Biochemist: Our target is RelE, the toxin of a bacterial toxin–antitoxin addiction module, and the binder is an antibody Fv.

Target sequence: MSWKWCFTEKSENQFRKLDKAIRKRVINKLDLWCKSEKPLNFAESLVNSELGSYRFRVGDWRIIIDVEEEMIVILSVGHRREIYK

Starting Fv: VH: QVQLVQSGAEVKKPGASVKVSCKASGYTFIRYRRHWVRQAPGQGLEWMGYIGLEDGKTNYHQNFKDRVTMTRDTSISTAYMELSRLRSDDTAVYYCARSYPSYYFQNSLDPWGQGTTVTVSS VL: DIVMSQSPSSLSASVGDRVTITCKSSQSLLDDFNGKNGLAWYQQKPGKSPKLLIYWASTRFSGVPDRFSGSGSGTDFTLTISSLQPEDFATYYCQQMSDSVTFGQGTKLEIK

Here is the predicted structure of the unmutated complex.
């Protein structure tokens, strides 16, 4: 199995606004998780949420995703205090 | 498991139009892009453009933008490419292929359709 | 367009040989958005559609044998096949992965 990740237009725009160091940390984590046979083991399920199906954490940052086949689709990226708005 | 199945071979005269279909079977994720790439006999791959299945947005290569129209019908997971004002040098195999939704450097193409041979002759 | 130049245009090799194909782009493919080089490699056999081998310059696609590897950064990229098998004789293409896709002209790998 080979997992991949991608951004949507919205999440790409959010990601571009992050500091370079945070962007690198997030990309490195996504790559690491996708090398796993079960990358969703590193995520939390979001129960009854319109935001998305799962959430990853990188420090104070949250990555909201959906899953399509073996693809992690990044729906939004934000600071833990702001992602719920 | 995901397959792209294209419509059958076409023989056309110069000046005509051709419309090739590309239907996804298996999983259908409407955020994917559908690209069209052609290959003339004995030649390399030539990118024509893409359409986003969800938003219908197109991006055509400059060489084709005056003659190509890409459309989709999300209800049957099908993309279409129509090339008008055909000439003999449009004789080629036309492929569709899928890529991920991104604005930058994520357009790797998998899977590809089986190809549709279009022959333009007088 | 970003121009993609492959070399050689063709080569002959024997089963078991190590083969290197190069691809050069007219501008850097390093994407500061994701820190990856936006380059893919494809294999195409006669009468068949292309198959994705490598994306992001060095990431093997699912099911691709480990004898295939990609390397390089910026403008200079390499596909290596460490020990040729009979099924590896094909034409290979590089592709830059931007929203305005271009392909290299192809490298035909023939049996010696």
């Amino acid at each position: 199995m080979s997992w991949k990740w991608c951004f949507t237009e919205k999440s790409e725009n959010q990601f571009r606004k992050l500091d370079k160091a945070i962007r690198k940390r997030v990309i490195n984590k996504l790559d690491l998780w996708c090398k796993s046979e079960k990358p969703l083991n590193f995520a939390e399920s979001l129960v009854n949420s319109e935001l998305g199906s799962y959430r990853f954490r990188v420090g104070d940052w949250r990555i909201i995703i959906d899953v399509e086949e073996e693809m992690i689709v990044i729906l939004s990226v934000g600071h833990r205090r702001e992602i719920y708005k | 498991q995901v397959q792209l199945v294209q419509s059958g071979a076409e023989v056309k005269k110069p000046g005509a139009s051709v419309k090739v279909s590309c239907k996804a079977s298996g999983y259908t994720f409407i955020r994917y892009r559908r690209h069209w790439v052609r290959q003339a006999p004995g030649q390399g791959l030539e990118w024509m453009g893409y359409i986003g299945l969800e938003d219908g947005k197109t991006n055509y290569h400059q060489n084709f933008k005056d003659r190509v129209t890409m459309t989709r019908d999300t209800s049957i997971s099908t993309a279409y490419m129509e090339l008008s004002r055909l000439r003999s040098d449009d004789t080629a195999v036309y492929y569709c292929a899928r890529s991920y939704p991104s604005y930058y450097f994520q357009n790797s193409l998998d899977p590809w359709g089986q190809g549709t041979t279009v022959t333009v002759s007088s | 367009d970003i121009v993609m130049s492959q070399s050689p245009s063709s080569l002959s090799a024997s089963v078991g040989d190590r083969v290197t194909i190069t691809c050069k782009s007219s501008q850097s493919l390093l994407d500061d958005f994701n820190g990856k080089n936006g380059l893919a490699w494809y294999q195409q056999k006669p009468g068949k559609s292309p198959k994705l081998l490598i994306y992001w310059a060095s990431t093997r696609f699912s099911g691709v044998p480990d004898r295939f590897s990609g390397s390089g950064s910026g403008t200079d990229f390499t596909l290596t096949i460490s020990s040729l098998q009979p099924e590896d004789f094909a034409t290979y293409y590089c592709q830059q992965m931007s929203d305005s896709v271009t392909f290299g002209q192809g490298t035909k790998l023939e049996i010696k």

What is the site like?

Structural biologist: It spans strands, helices and loops, mixing hydrophobic and charged side chains. I number each chain sequentially: HC and LC mark the antibody's heavy and light chains, and unprefixed residues are RelE's. At the start, HC Tyr100 rests on Cys6 and Met71, HC Tyr103 on Glu12, and LC Phe33 on Phe15 and Arg16, while LC Lys36 forms a salt bridge with Asp31. All structures and binding changes here are computed, with no measurement to confirm them. Each variant is compared with the template, the best design so far.

Biochemist: What do HC p.Tyr32Phe, p.Tyr100Gly and p.Tyr104Val do?

Structural biologist: Computed binding is about level, so the template stays. HC Phe32 in CDR-H1 settles against Cys6, Met71 and Val73, where tyrosine only grazes Glu68 and Met71. In CDR-H3, HC Val104 picks up Glu12, but HC Gly100 gives up Cys6 and Met71. The changes may cancel out.

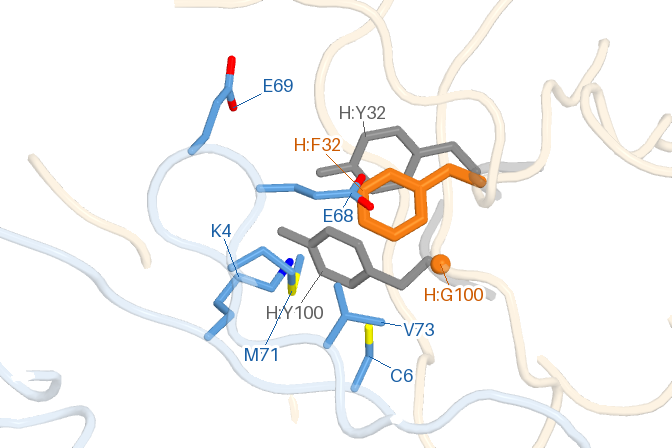
HC p.Tyr32Phe and p.Tyr100Gly near Cys6, Met71 and Val73, with old side chains gray, new ones orange and target residues blue. Throughout, dashed lines are the polar contacts of just the one model drawn; the text follows the consensus of the predictions, so the two can differ.

Biochemist: And HC p.Tyr100Asn with LC p.Asn34Ile?

Structural biologist: Predicted affinity increases, and both carry forward. In CDR-L1, LC Asn34 hardly reaches Ile27, whereas isoleucine lies against both Phe15 and Ile27, plausibly a better match for those hydrophobic helix residues. HC Asn100 keeps Cys6 but releases Met71. Either mutation could be responsible.

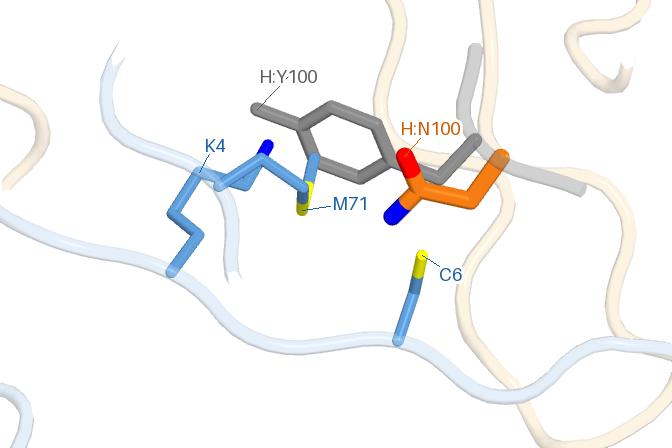
HC p.Tyr100Asn beside Lys4, Cys6 and Met71.

Biochemist: What about HC p.Arg31Leu and p.Gln106Glu with LC p.Asp99Glu?

Structural biologist: A large predicted loss, with no reliable pose to inspect. In the template, HC Arg31 skims Thr8, Asp66 and Leu75, HC Gln106 touches Cys6, and LC Asp99 has no lasting contact. Removing a positive charge near Asp66 while adding a negative one near Cys6 may be unfavorable.

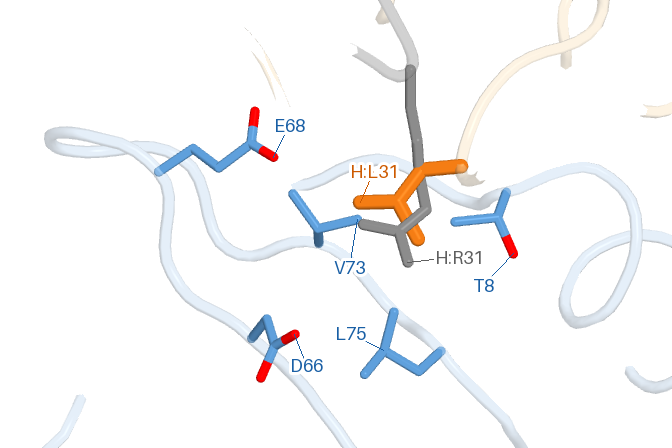
HC p.Arg31Leu near Thr8, Asp66 and Glu68.

Biochemist: How do HC p.Thr28Glu and p.Ser102Leu fare?

Structural biologist: Computed binding goes down sharply, and the placement is uncertain. HC Ser102 sits against Phe7 and hydrogen-bonds to Glu12; leucine is bulkier and lacks the hydroxyl. HC Thr28 lies at the edge of Glu68, which might repel a glutamate.

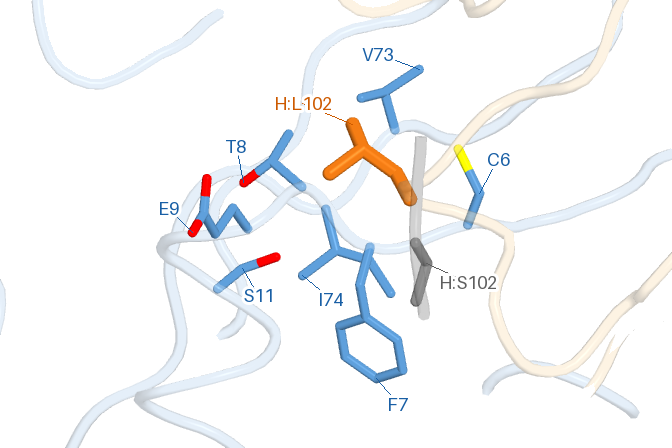
HC p.Ser102Leu, laid onto the template's pose, near Cys6, Phe7 and Thr8.

Biochemist: LC p.Phe33Asp with p.Ile34Trp?

Structural biologist: That variant is predicted to bind worse. LC Asp33 replaces ring packing against Arg16 and Arg23 with salt bridges, while LC Trp34 keeps Ile27 but loses Phe15. The antibody shifts, gaining contacts around Thr8 and Glu9 but breaking those of HC Asn100 with Cys6 and HC Arg98 with Glu69. New salt bridges apparently need not improve the whole interface.

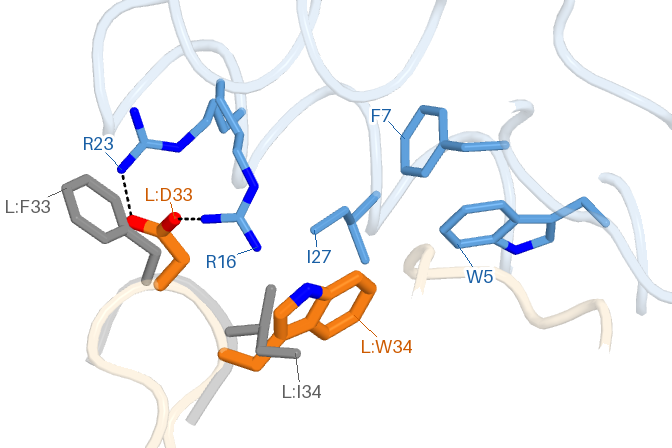
LC p.Phe33Asp and p.Ile34Trp near Arg16, Arg23 and Ile27, with the template laid onto the new pose.

Biochemist: What happens with HC p.Thr28Asn and p.Gln106Trp plus LC p.Lys36Tyr?

Structural biologist: Predicted affinity decreases. HC Asn28 makes fuller contact with Glu68, and HC residue 106 trades Cys6 for Trp5. LC Tyr36 reaches Ile27 but offers Asp31 a hydrogen bond in place of a salt bridge. Losing that charge pair may outweigh the added packing.

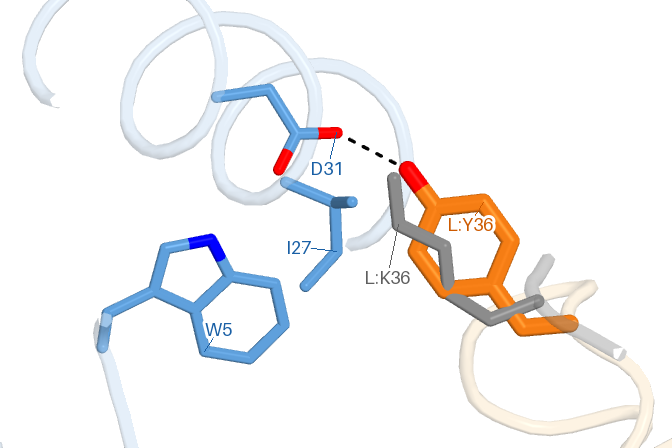
LC p.Lys36Tyr beside Trp5, Ile27 and Asp31.

Biochemist: And HC p.Tyr27Glu and p.Ser102Asn with LC p.Trp56Arg?

Structural biologist: It is far inferior by the score, and no dependable complex emerges. The template's LC Trp56, in CDR-L2, lies against Trp5, an aromatic pairing that arginine would remove. Asparagine may crowd the space HC Ser102 occupies by Phe7, and HC Glu27 would bring an acid toward Glu68 and Glu69.

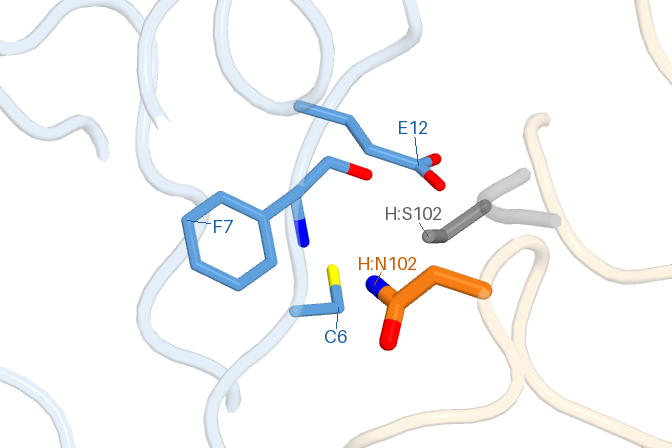
HC p.Ser102Asn with Cys6, Phe7 and Glu12.

Biochemist: How about HC p.Pro101Tyr with LC p.Trp56Phe and p.Ser62His?

Structural biologist: Computed binding goes far down. Lacking a trustworthy pose, I can only reason from the template: HC Pro101 rests on Cys6, LC Trp56 on Trp5, and LC Ser62 brushes Ser2. Replacing proline could reshape CDR-H3, and a smaller ring could cover Trp5 less well.

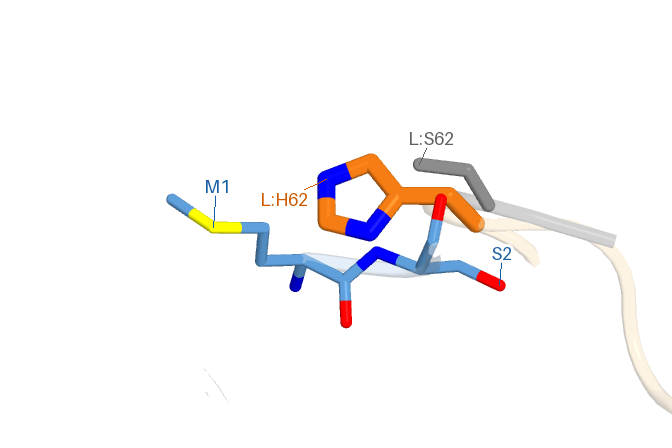
LC p.Ser62His, laid onto the template's pose, near Met1 and Ser2.

Biochemist: HC p.Tyr32Ser with LC p.Ser62Asn?

Structural biologist: It is predicted to bind much worse, with its position unresolved. HC Tyr32 leans on Glu68 and Met71 in this template, and serine is probably too short to do so. LC Ser62 is peripheral, though I can't exclude a cost there.

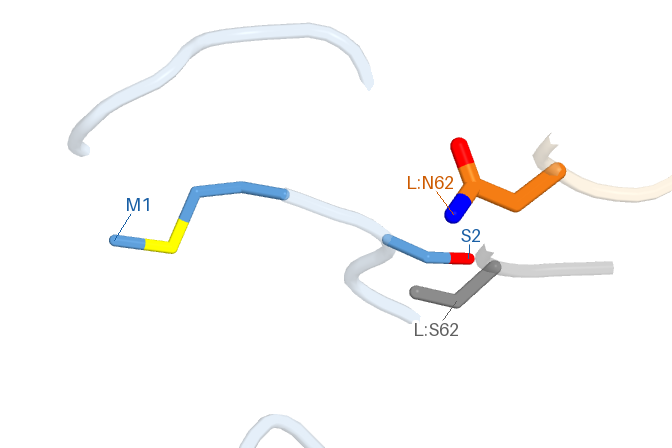
LC p.Ser62Asn beside Met1 and Ser2.

Biochemist: What of HC p.Arg31Asp with LC p.Ile34Asn?

Structural biologist: A large predicted loss, again without a credible pose. Restoring LC Asn34 takes away the hydrophobic partner of Phe15 and Ile27, while HC Asp31 would put a negative charge near the target's Asp66. Both could hurt.

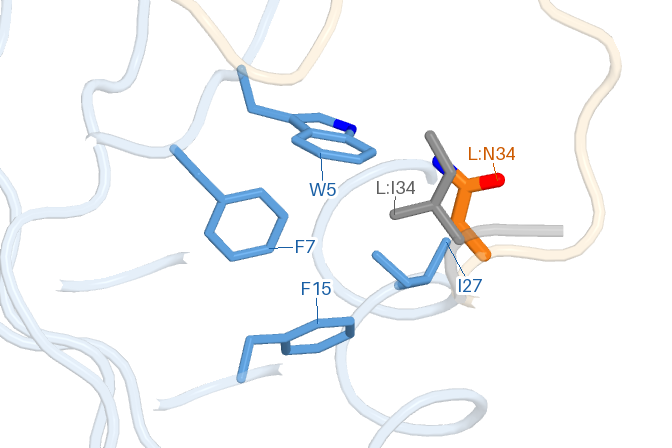
LC p.Ile34Asn, laid onto the template's pose, near Phe15 and Ile27.

Biochemist: And HC p.Glu54Asp with p.Tyr103Pro?

Structural biologist: Computed binding goes up, making this the template. HC Tyr103 has packing and a backbone hydrogen bond with Glu12; proline gives up the bond but fits against both Glu9 and Glu12, and may stiffen the loop helpfully. Elsewhere, HC Arg31 gains Val73, HC Pro101 gains Thr8, and HC Tyr32 hydrogen-bonds to Glu68. HC residue 54, in CDR-H2, has no stable contact either way, though it could contribute indirectly.

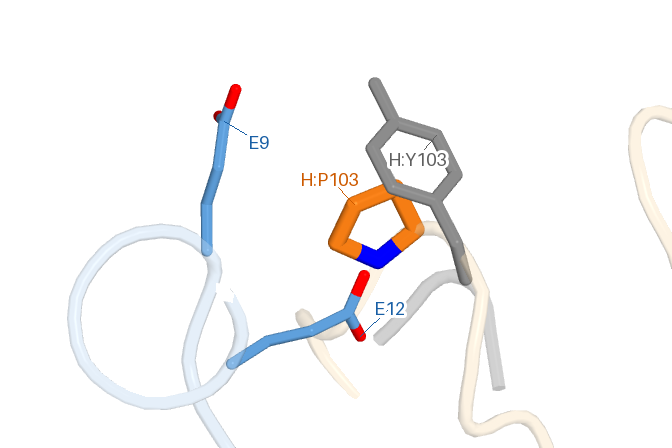
HC p.Tyr103Pro beside Glu9 and Glu12.

Biochemist: What do HC p.Arg33Tyr and LC p.Phe33Leu do?

Structural biologist: Predicted affinity decreases steeply, and the contacts don't show why. Neither residue at HC position 33 engages RelE consistently, and LC Leu33 touches Arg16 and Arg23 as phenylalanine does.

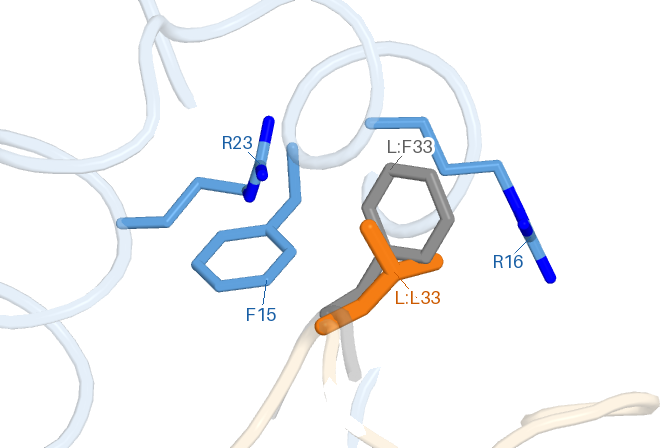
LC p.Phe33Leu with Phe15, Arg16 and Arg23.

Biochemist: How about HC p.Arg31Tyr, p.Leu53Gly and p.Tyr104Asn?

Structural biologist: That is inferior by the score. HC Tyr31 spreads over Thr8, Glu68, Val73 and Leu75 and hydrogen-bonds to Asp66, but forfeits arginine's salt bridges to Asp66 and Glu68. The pose moves: HC residue 104 leaves Glu12 and Arg16 to pair with the backbone of Trp5 and Phe7, and HC Gly53 just reaches Glu9. HC Asn100, Pro101 and Ser102 lose their packing against the target's Cys6, Thr8 and Phe7, respectively. The arginine may help anchor the template's arrangement.

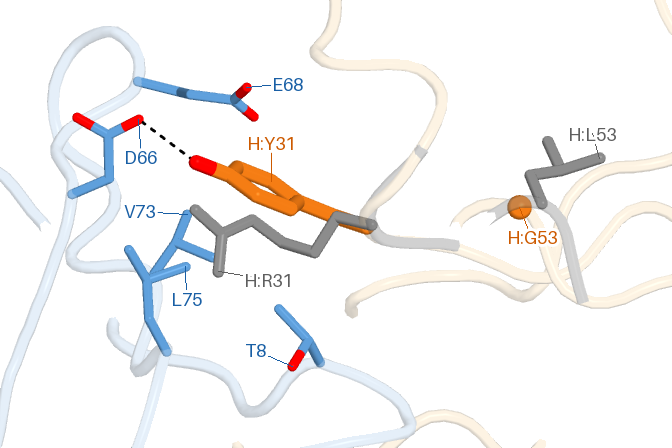
HC p.Arg31Tyr and p.Leu53Gly with Asp66, Glu68 and Val73, the template laid onto the new pose.

Biochemist: And HC p.Arg33Tyr, p.Leu53Gly and p.Tyr104Asn?

Structural biologist: A predicted gain, and all three join the template. HC Asn104 lets go of Arg16 but keeps the packing and backbone bond with Glu12, adding a hydrogen bond through its amide, a good partner for a carboxylate. HC Thr28 gains a backbone hydrogen bond to Glu68, while HC positions 33 and 53 still lack steady contacts. The previous variant shares two of these mutations, so the difference lies in keeping HC Arg31, adding HC Tyr33, or both.

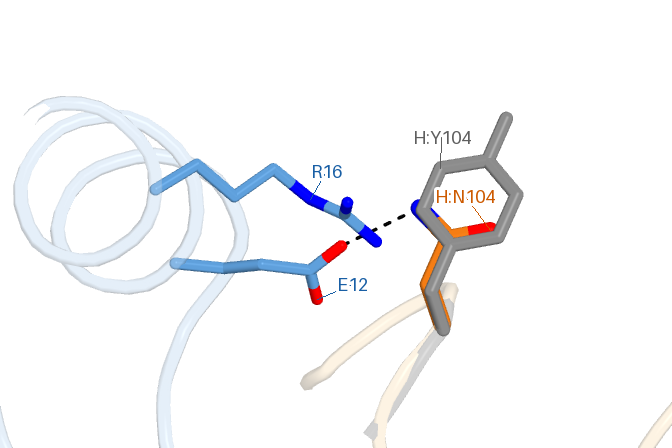
HC p.Tyr104Asn beside Glu12 and Arg16.

Biochemist: What about HC p.Arg31Tyr with LC p.Phe33Leu and p.Val101Thr?

Structural biologist: It is predicted to bind far worse and can't be placed reliably. It removes the charge that pairs with Asp66 and Glu68 along with the ring facing Arg16 and Arg23. Those are likelier causes than the change at LC Val101, a CDR-L3 residue with no persistent contact.

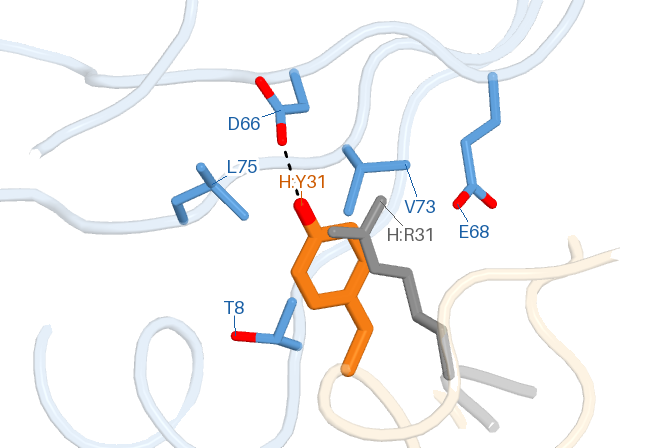
HC p.Arg31Tyr near Asp66, Glu68 and Val73.

Biochemist: HC p.Pro101Gly with LC p.Phe33Leu?

Structural biologist: Computed binding goes down. Proline's packing against Cys6 and Thr8 dwindles to glycine's glancing contact with Cys6 and Phe7, while LC Leu33 retains both arginines. Some packing appears elsewhere, but HC Pro103 loses Glu12, HC Tyr32 loses Met71, and HC Asp55 approaches the like-charged Glu9. A looser CDR-H3 could contribute, as could the missing aromatic ring.

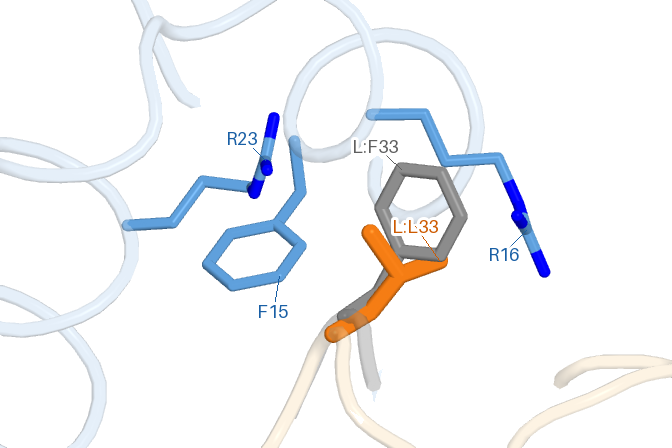
LC p.Phe33Leu near Phe15, Arg16 and Arg23.

Biochemist: Which design comes out best overall?

Structural biologist: The one carrying HC p.Arg33Tyr, p.Leu53Gly, p.Glu54Asp, p.Tyr100Asn, p.Tyr103Pro and p.Tyr104Asn, plus LC p.Asn34Ile. It is predicted to bind far better than the starting Fv, and its interface is modelled with confidence.

Final Fv: VH: QVQLVQSGAEVKKPGASVKVSCKASGYTFIRYYRHWVRQAPGQGLEWMGYIGGDDGKTNYHQNFKDRVTMTRDTSISTAYMELSRLRSDDTAVYYCARSNPSPNFQNSLDPWGQGTTVTVSS VL: DIVMSQSPSSLSASVGDRVTITCKSSQSLLDDFIGKNGLAWYQQKPGKSPKLLIYWASTRFSGVPDRFSGSGSGTDFTLTISSLQPEDFATYYCQQMSDSVTFGQGTKLEIK

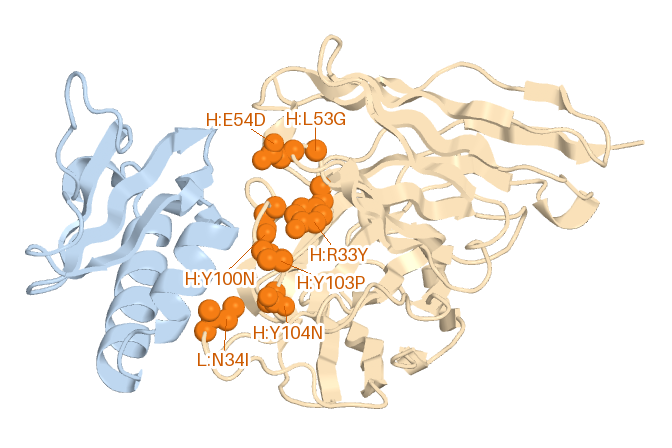
The final complex, with RelE pale blue, the antibody pale orange and side chains that differ from the start as orange spheres.

Biochemist: So what does RelE want from a binder?

Structural biologist: The mutations come in groups, so preferences at single positions are inferences. The predictions favor compact side chains in the middle of CDR-H3: HC Asn100 and HC Pro101 against Cys6, HC Ser102 pairing backbones with Phe7, and HC Pro103 over Glu9 and Glu12. HC Ser102 and HC Asn104 supply hydrogen bonds to Glu12, and the unchanged HC Phe105 covers Phe7, Glu12, Phe15 and Arg16.

Around that core, they favor complementary charges, with HC Arg31 facing Asp66 and Glu68, and LC Lys36 facing Asp31. LC Ile34 suits the hydrophobic Phe15 and Ile27. Aromatic rings appear useful at HC Tyr32 by Glu68 and Met71, at LC Trp56 by Trp5, and at LC Phe33 by Arg16 and Arg23, perhaps there through cation–π attraction.

Avoid enlarging HC Ser102, replacing HC Pro101 or LC Ile34, removing either positive charge, or swapping those rings for nonaromatic side chains. Every variant that does so shows a predicted loss, even when attractive new contacts form.